# Replacements in a minibinder against an ABC transporter ATPase

The target is an ABC transporter ATPase from Cytophagales, possibly a single domain of it.

Target sequence: MYIPYPQLPAASRVWIYAAPRPFNQAELQHIEATAPAFLDDWATHGSPMQASYHILQGQFLVLAVNEAVQAASGCSIDSSMGYIRSLEQQFSLSLTDRSQVYVLQEGRVQAIPVAALKQRIADGALTPESLLLNTLAATKGALEQHWQQAAGQSWLKRYFKKALA

Starting minibinder: NEEEDEILEIYEEAFIMALRQQQKYSKRMKRYSRLMRNRGNLSDFEYRMLEALKRRAFRKYEFYRRMAQILAAILDYAQ

The two are predicted to dock like this:
Amino acid sequence: MYIPYPQLPAASRVWIYAAPRPFNQAELQHIEATAPAFLDDWATHGSPMQASYHILQGQFLVLAVNEAVQAASGCSIDSSMGYIRSLEQQFSLSLTDRSQVYVLQEGRVQAIPVAALKQRIADGALTPESLLLNTLAATKGALEQHWQQAAGQSWLKRYFKKALA
Amino acid sequence: NEEEDEILEIYEEAFIMALRQQQKYSKRMKRYSRLMRNRGNLSDFEYRMLEALKRRAFRKYEFYRRMAQILAAILDYAQ
Repeated sequence: MYIPYPQLPAASRVWIYAAPRPFNQAELQHIEATAPAFLDDWATHGSPMQASYHILQGQFLVLAVNEAVQAASGCSIDSSMGYIRSLEQQFSLSLTDRSQVYVLQEGRVQAIPVAALKQRIADGALTPESLLLNTLAATKGALEQHWQQAAGQSWLKRYFKKALA
Repeated sequence: NEEEDEILEIYEEAFIMALRQQQKYSKRMKRYSRLMRNRGNLSDFEYRMLEALKRRAFRKYEFYRRMAQILAAILDYAQ
């Protein structure tokens, strides 16, 4: 059952899908037209889930579920994959690429390949002060409080310690 | 202490492995979906097989996504 995103509690579980670029206006309109219907029908074993969506930086699609009402199951998560793939096909882009991390630089999202992290630290393009976008947030509350975090205070902190050693 | 550093190193290795596995299964899901779009060239059995493989790849993708979330949270709080 779709509800407005602000009405979901902070403990709501989230899935974050990163586009390779900001969604254009037609893509945003398509999500706004289709996501509520998908979420209204989104259920676990026939029991509706209290769910919503949100778009961050115009580029990150968030699906969210209040698991205090009804928790997502493997089957219900499978059905959300069907919706996500329909978007990927409609927009001719990937929403499930996990080979990159994202930093916010001068108001713009920059993708850094995971394989290039050590090199980008060595050449100074990624620093402890870089604003890492937390696409690994597990809850709405974590997403709201820690969407931007200093890379030096994130899971990357040990990369910087090793580079200085 | 050295034992704590060794444990954190294992978590970092597992975190990177989880990201690699997510990407691996993302690529598999897309490959199976591409093959399934050509329905007319597939028997009913072949289509059901691809369907099962795609569903399994997505479940693996979700497993490693969750693992990466947990490990990132642990590593965020580590000193």

All structures and outcomes here are computed predictions, and none has been tested experimentally.

## Round 1: aspartate in place of Glu62

Glu62, on the binder's second helix, hydrogen-bonds to target Trp15 and rests against Ile77. Predicted binding is about unchanged, so the starting design remains the running best. The shorter aspartate only grazes these residues, suggesting that the hydrogen bond is dispensable or offset by new ones elsewhere.

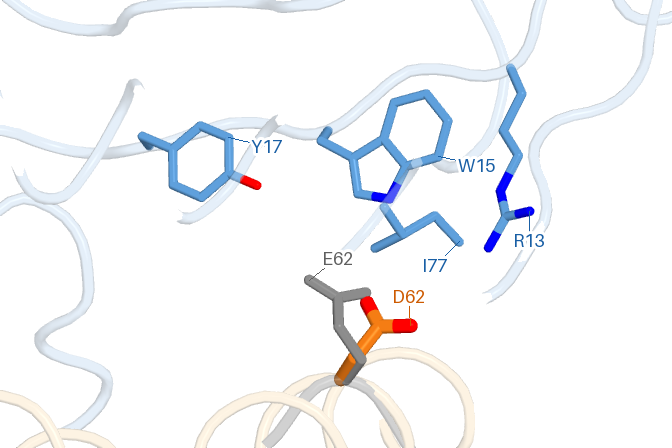
Aspartate in place of Glu62 (new side chain orange, old gray), with target Arg13, Trp15, Tyr17 and Ile77 in blue. The close-ups each come from a single predicted structure, whose polar contacts are dashed; the text follows the consensus of the predictions, so the two can differ.

## Round 2: methionine in place of Arg37, histidine in place of Leu75

Binder Arg37, on the first helix, brushes target Gln89, while Leu75, on the second, packs against target Trp155. The modelled interface deteriorates sharply. Met37 finds no stable partner, His75 meets target Trp155 and Lys157, and binder Asp5, Leu8 and Glu12 lose contacts with target Arg158. Either replacement could be responsible.

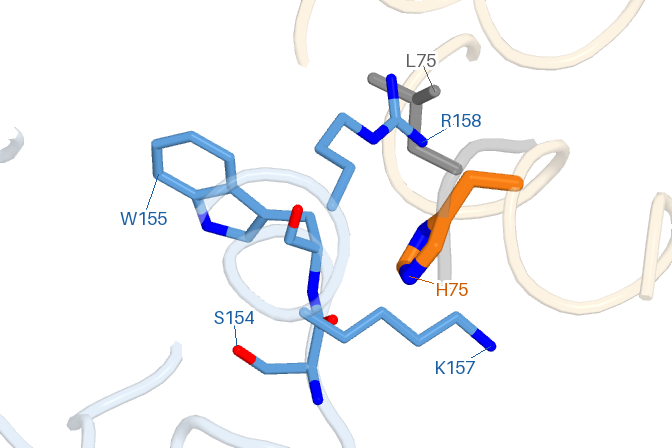
Histidine in place of Leu75, with target Trp155, Lys157 and Arg158.

## Round 3: arginine in place of Glu12

On the binder's first helix, Glu12 forms salt bridges with target Arg158 and Lys162. This variant is predicted to bind far more weakly. Arg12 lies against target Arg158 and Tyr159, but the charge reversal probably turns attraction into repulsion.

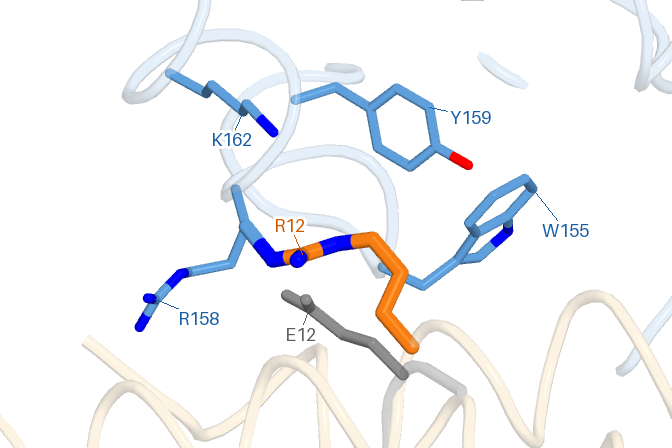
Arginine in place of Glu12, with target Arg158, Tyr159 and Lys162.

## Round 4: lysine in place of Arg65, tyrosine in place of Asp76

Both sit on the binder's second helix. Arg65 leans on target Trp15, near the positive Arg13; Asp76 touches target Ser154 and hydrogen-bonds with Trp155 and Lys157. The result is a much poorer predicted binder. Lys65 approaches another positive charge, target Arg98, and Tyr76 contacts Gln153 and Ser154 without either hydrogen bond. Repulsion and added bulk may both contribute.

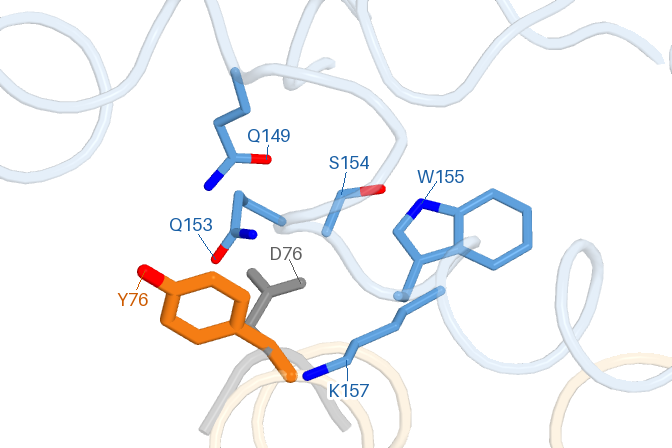
Tyrosine in place of Asp76, with target Gln153, Ser154, Trp155 and Lys157.

## Round 5: threonine in place of Leu75

Binder Leu75, which covers target Trp155, now changes alone. The modelled interface deteriorates severely. Threonine leaves the ring and only skims target Lys157, while binder Asp76 loses its hold on Ser154 and Lys157. Leucine's longer, nonpolar side chain likely anchors this end of the helix.

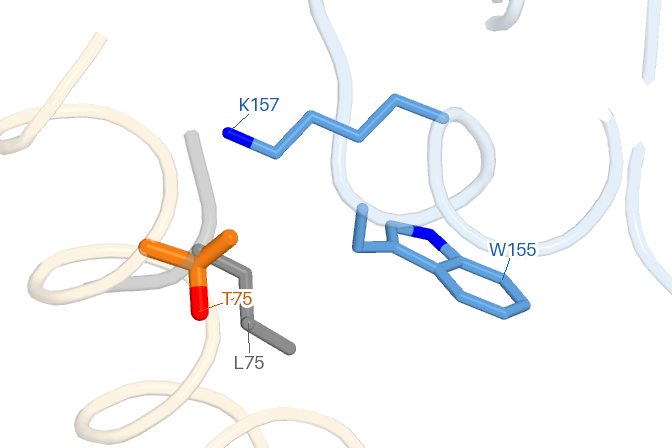
Threonine in place of Leu75, with target Trp155 and Lys157.

## Round 6: alanine in place of Phe58

Phe58, on the binder's second helix, presses against target Ile77, Asp78 and Met81. The design is predicted to bind more tightly and becomes the running best. Ala58 touches only Met81, while binder Lys30 and Tyr61 add contacts with target Ser94 and Thr96. Removing the ring may let the helices settle more comfortably.

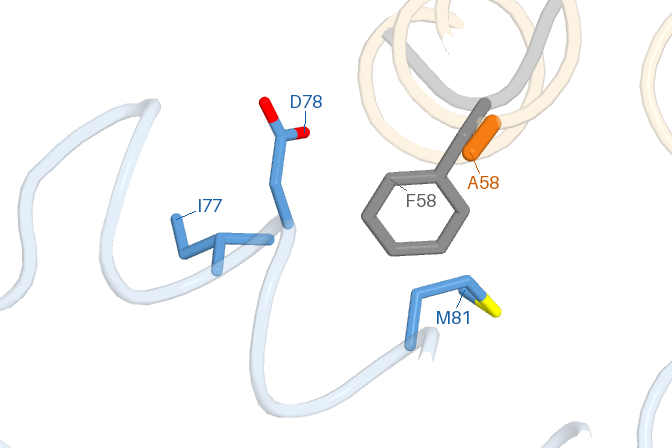
Alanine in place of Phe58, with target Ile77, Asp78 and Met81.

## Round 7: aspartate in place of Gln23, serine in place of Leu75

Gln23, on the binder's first helix, hydrogen-bonds to target Asp97 and the Arg98 backbone and touches Ser99. Binder Leu75 rests on target Trp155. Predicted binding is far weaker. Asp23 gives up those bonds and faces the like-charged Asp97; Ser75 still reaches Trp155, but with little nonpolar surface. Both are plausible liabilities.

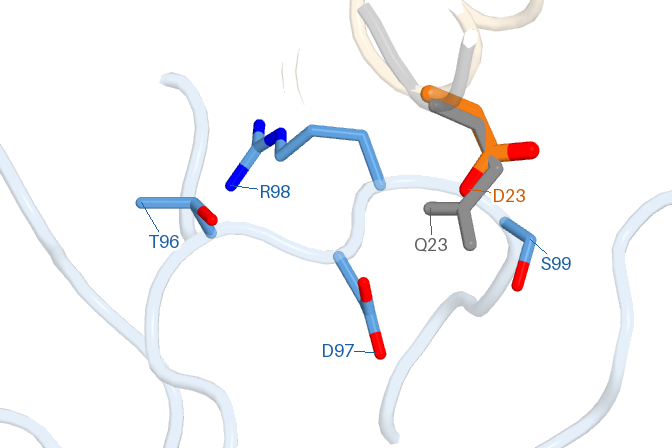
Aspartate in place of Gln23, with target Asp97, Arg98 and Ser99.

## Round 8: aspartate in place of Gln69

On the binder's second helix, Gln69 hydrogen-bonds to the backbone of target Ala137 and lies against Ala138. This is a far poorer predicted binder, and its position on the target is too uncertain to describe contacts. Aspartate is shorter and lacks glutamine's hydrogen-bond donor, which may explain the loss.

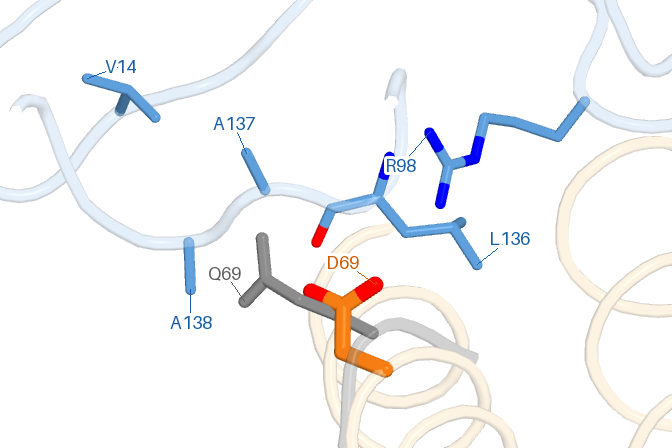
Aspartate in place of Gln69, with target Leu136, Ala137 and Ala138.

## Round 9: phenylalanine in place of Gln23, glutamate in place of Asp76

Binder Gln23 hydrogen-bonds to the target's loop at Asp97 and Arg98, and binder Asp76 to Trp155 and Lys157. The modelled interface deteriorates. Phe23 merely leans on Asp97, while Glu76 trades the Trp155 bond for one to target Gln149. The lost polar contacts at position 23 may matter, though neither replacement is isolated.

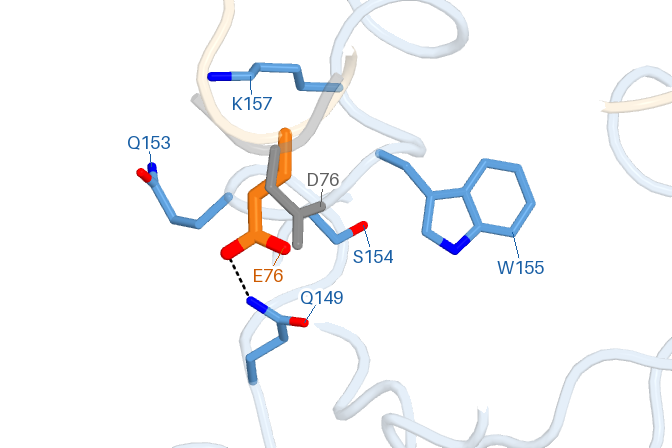
Glutamate in place of Asp76, with target Gln149, Ser154, Trp155 and Lys157.

## Round 10: alanine in place of Gln69

Binder Gln69 reaches target Ala137 and Ala138. With alanine, the design is predicted to bind much more weakly. The methyl group scarcely meets target Leu136 and cannot hydrogen-bond. Since a neutral residue also suffers here, losing glutamine's reach and amide seems costly regardless of charge.

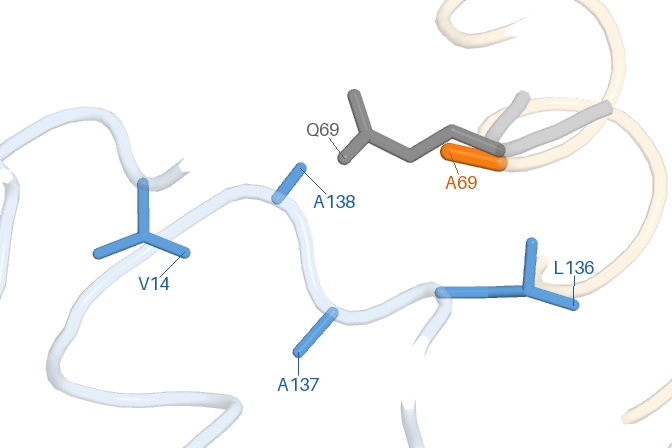
Alanine in place of Gln69, with target Leu136, Ala137 and Ala138.

## Round 11: histidine in place of Phe15

Phe15, on the binder's first helix, spans target Leu136 and Trp155. The variant is a poorer predicted binder. Histidine keeps Trp155 but loses Leu136, so a smaller, polar ring appears less suited to this hydrophobic patch.

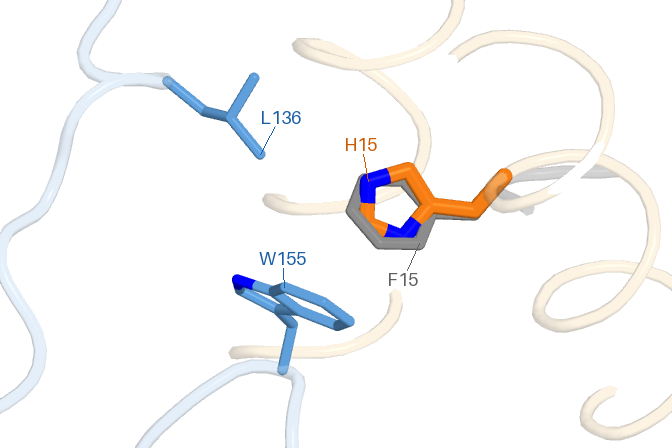
Histidine in place of Phe15, with target Leu136 and Trp155.

## Round 12: phenylalanine in place of Glu9, asparagine in place of Gln23

On the binder's first helix, Glu9 pairs with target Arg158 and Lys162, and Gln23 bonds to Asp97 and Arg98. The modelled interface holds about level, and the running best stands. Phe9 hardly reaches Arg158, while Asn23 keeps the Arg98 backbone bond and the Ser99 contact. Glu9's salt bridges seem expendable, and a shorter amide appears adequate at position 23.

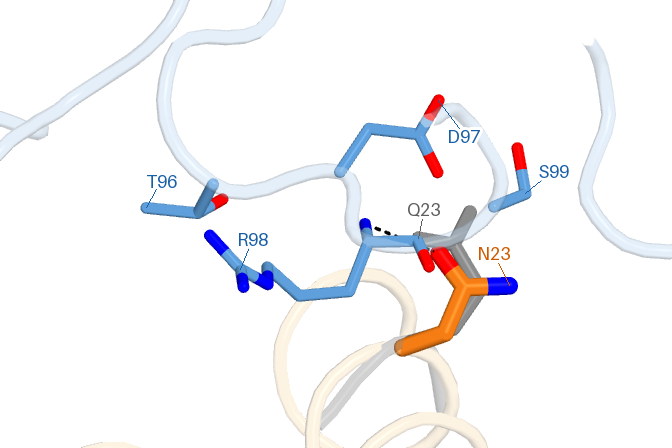
Asparagine in place of Gln23, with target Asp97, Arg98 and Ser99.

## Round 13: leucine in place of Phe15

Binder Phe15, lying across target Leu136 and Trp155, changes again. Predicted binding stays much the same, and leucine is not carried forward. It retains both contacts, and binder Ile16 now meets target Val114 and Trp155. Together with the histidine result, this suggests that hydrophobicity matters more than aromaticity.

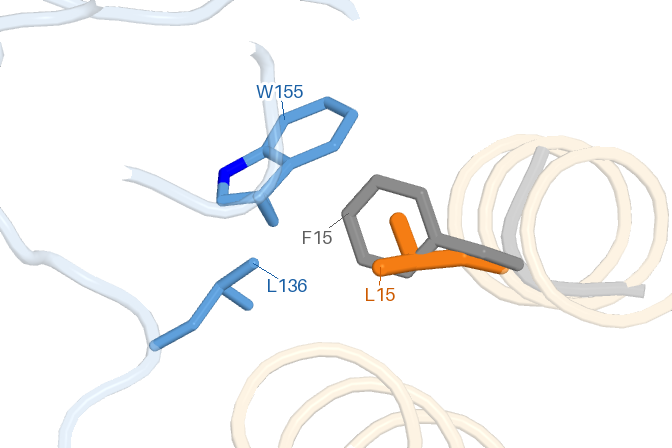
Leucine in place of Phe15, with target Leu136 and Trp155.

## Round 14: methionine in place of Lys54, alanine in place of Asp76

Lys54, on the binder's second helix, has no lasting target contact in the running best. Binder Asp76 engages target Ser154, Trp155 and Lys157. The modelled interface improves, and this design becomes the running best.

Met54 packs against target Arg85, near which the lysine placed a like charge in the starting design. Ala76 loses the Trp155 bond but keeps the Ser154 contact and its backbone bond to Lys157, and binder Ala72 now touches Trp155. Charge removal and a snugger fit may both help, but the credit cannot be divided.

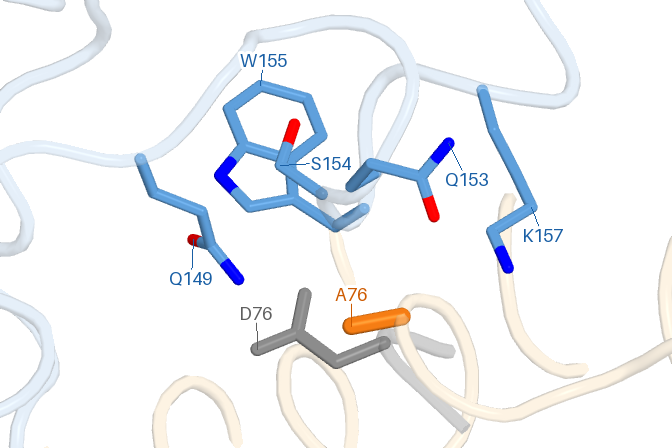
Alanine in place of Asp76, with target Ser154, Trp155 and Lys157.

## Round 15: valine in place of Ser26, aspartate in place of Gln69

Ser26, on the binder's first helix, hydrogen-bonds to target Thr96. Binder Gln69 now bonds to the backbones of target Leu136 and Ala137. The pair makes a much poorer predicted binder. Val26 touches Thr96 without bonding, and Asp69 exchanges the backbone bonds for a salt bridge to target Arg98. Given round 8, aspartate alone could account for the drop.

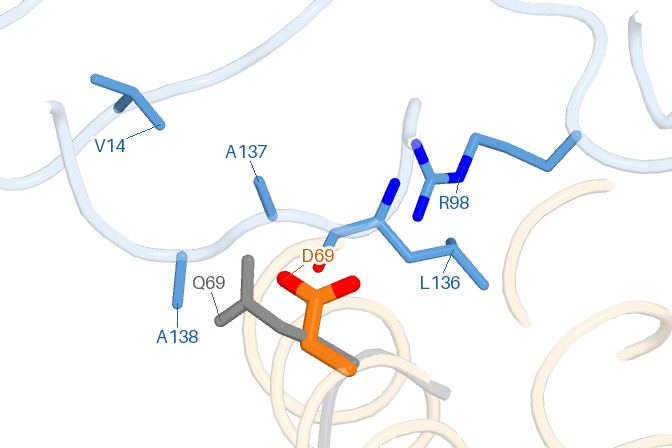
Aspartate in place of Gln69, with target Arg98, Leu136 and Ala137.

## Round 16: valine in place of Gln22, leucine in place of Arg65

Gln22, on the binder's first helix, rests against target Arg98, and binder Arg65 lies on target Trp15 near Arg13. Predicted binding hardly moves, leaving the running best in place. Both new side chains pack against Arg98. Relief from repulsion by Arg13 may balance the lost Trp15 contact.

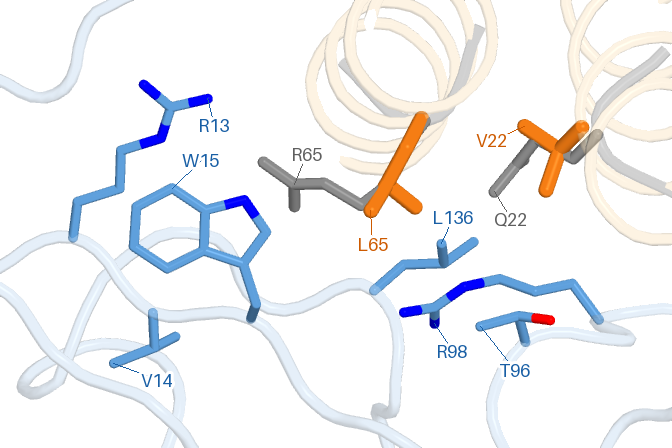
Valine in place of Gln22 and leucine in place of Arg65, with target Arg13, Trp15 and Arg98.

## Round 17: glutamate in place of Leu75

Binder Leu75 sits against target Trp155. The glutamate variant is predicted to bind more weakly. Glu75 still touches the ring and gains a salt bridge to target Arg158, but binder Asp5 and Glu12 lose contacts with that arginine, and Glu9 with Lys162. The new charge may compete with existing partners while covering tryptophan less well.

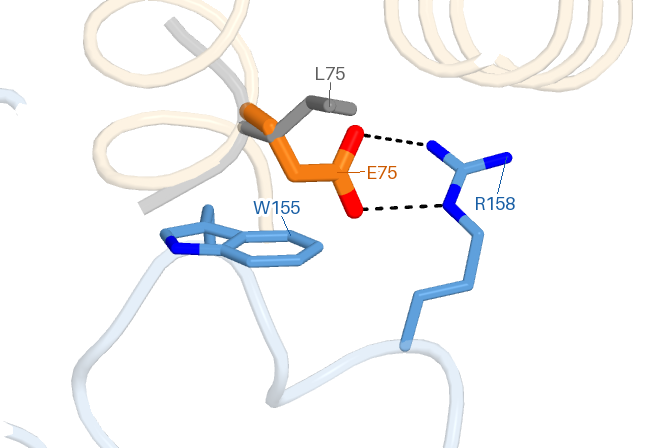
Glutamate in place of Leu75, with target Trp155 and Arg158.

## Round 18: glutamate in place of Asp5, leucine in place of Arg65

Asp5, early in the binder's first helix, pairs with target Arg158, while binder Arg65 contacts target Trp15. The modelled interface is about as good as before, and neither replacement is kept. Glu5 preserves the salt bridge, and Leu65 only brushes target Trp15, Arg98 and Leu136, suggesting that arginine offers little net benefit there.

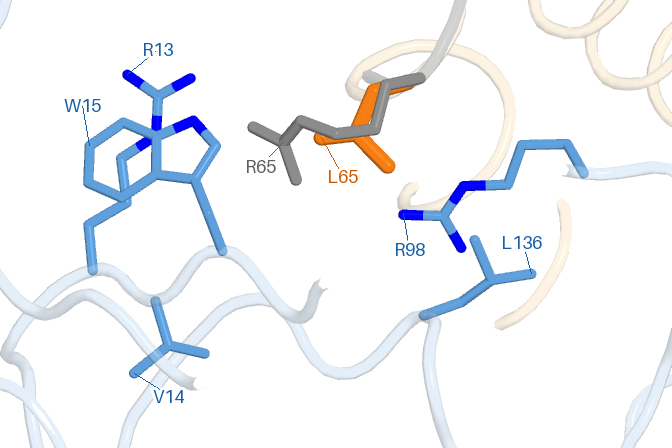
Leucine in place of Arg65, with target Trp15, Arg98 and Leu136.

## The overall best

The design from round 14 is the overall best, with methionine in place of Lys54 and alanine in place of both Phe58 and Asp76. It is predicted to bind far more tightly than the starting design, and its interface is modelled with confidence.

Final sequence: NEEEDEILEIYEEAFIMALRQQQKYSKRMKRYSRLMRNRGNLSDFEYRMLEALMRRAARKYEFYRRMAQILAAILAYAQ

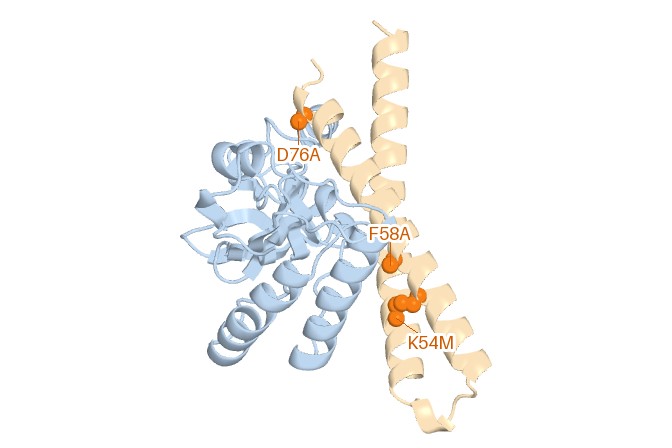
The final complex, with the target pale blue, the binder pale orange and the changed side chains as orange spheres.

## What this target wants from a binder

The predictions favor glutamine at binder position 69, bonding to the backbone of target Leu136 and Ala137, and glutamate at 12, facing target Arg158 and Lys162. Around target Trp155 they favor hydrophobic side chains: leucine at binder position 75, and phenylalanine or leucine at 15.

At binder position 23, an amide that bonds to the target's Arg98 backbone appears suitable. Alanine is favored over phenylalanine at 58, beside target Met81, and methionine at 54 with alanine at 76 is favored as a pair. Binder positions 5, 9, 22, 62 and 65 look more forgiving, though most were changed only alongside another.

The predictions argue against a positive charge at binder position 12, short substitutes at 69, and polar or charged residues at 15 and 75, even when a new salt bridge forms.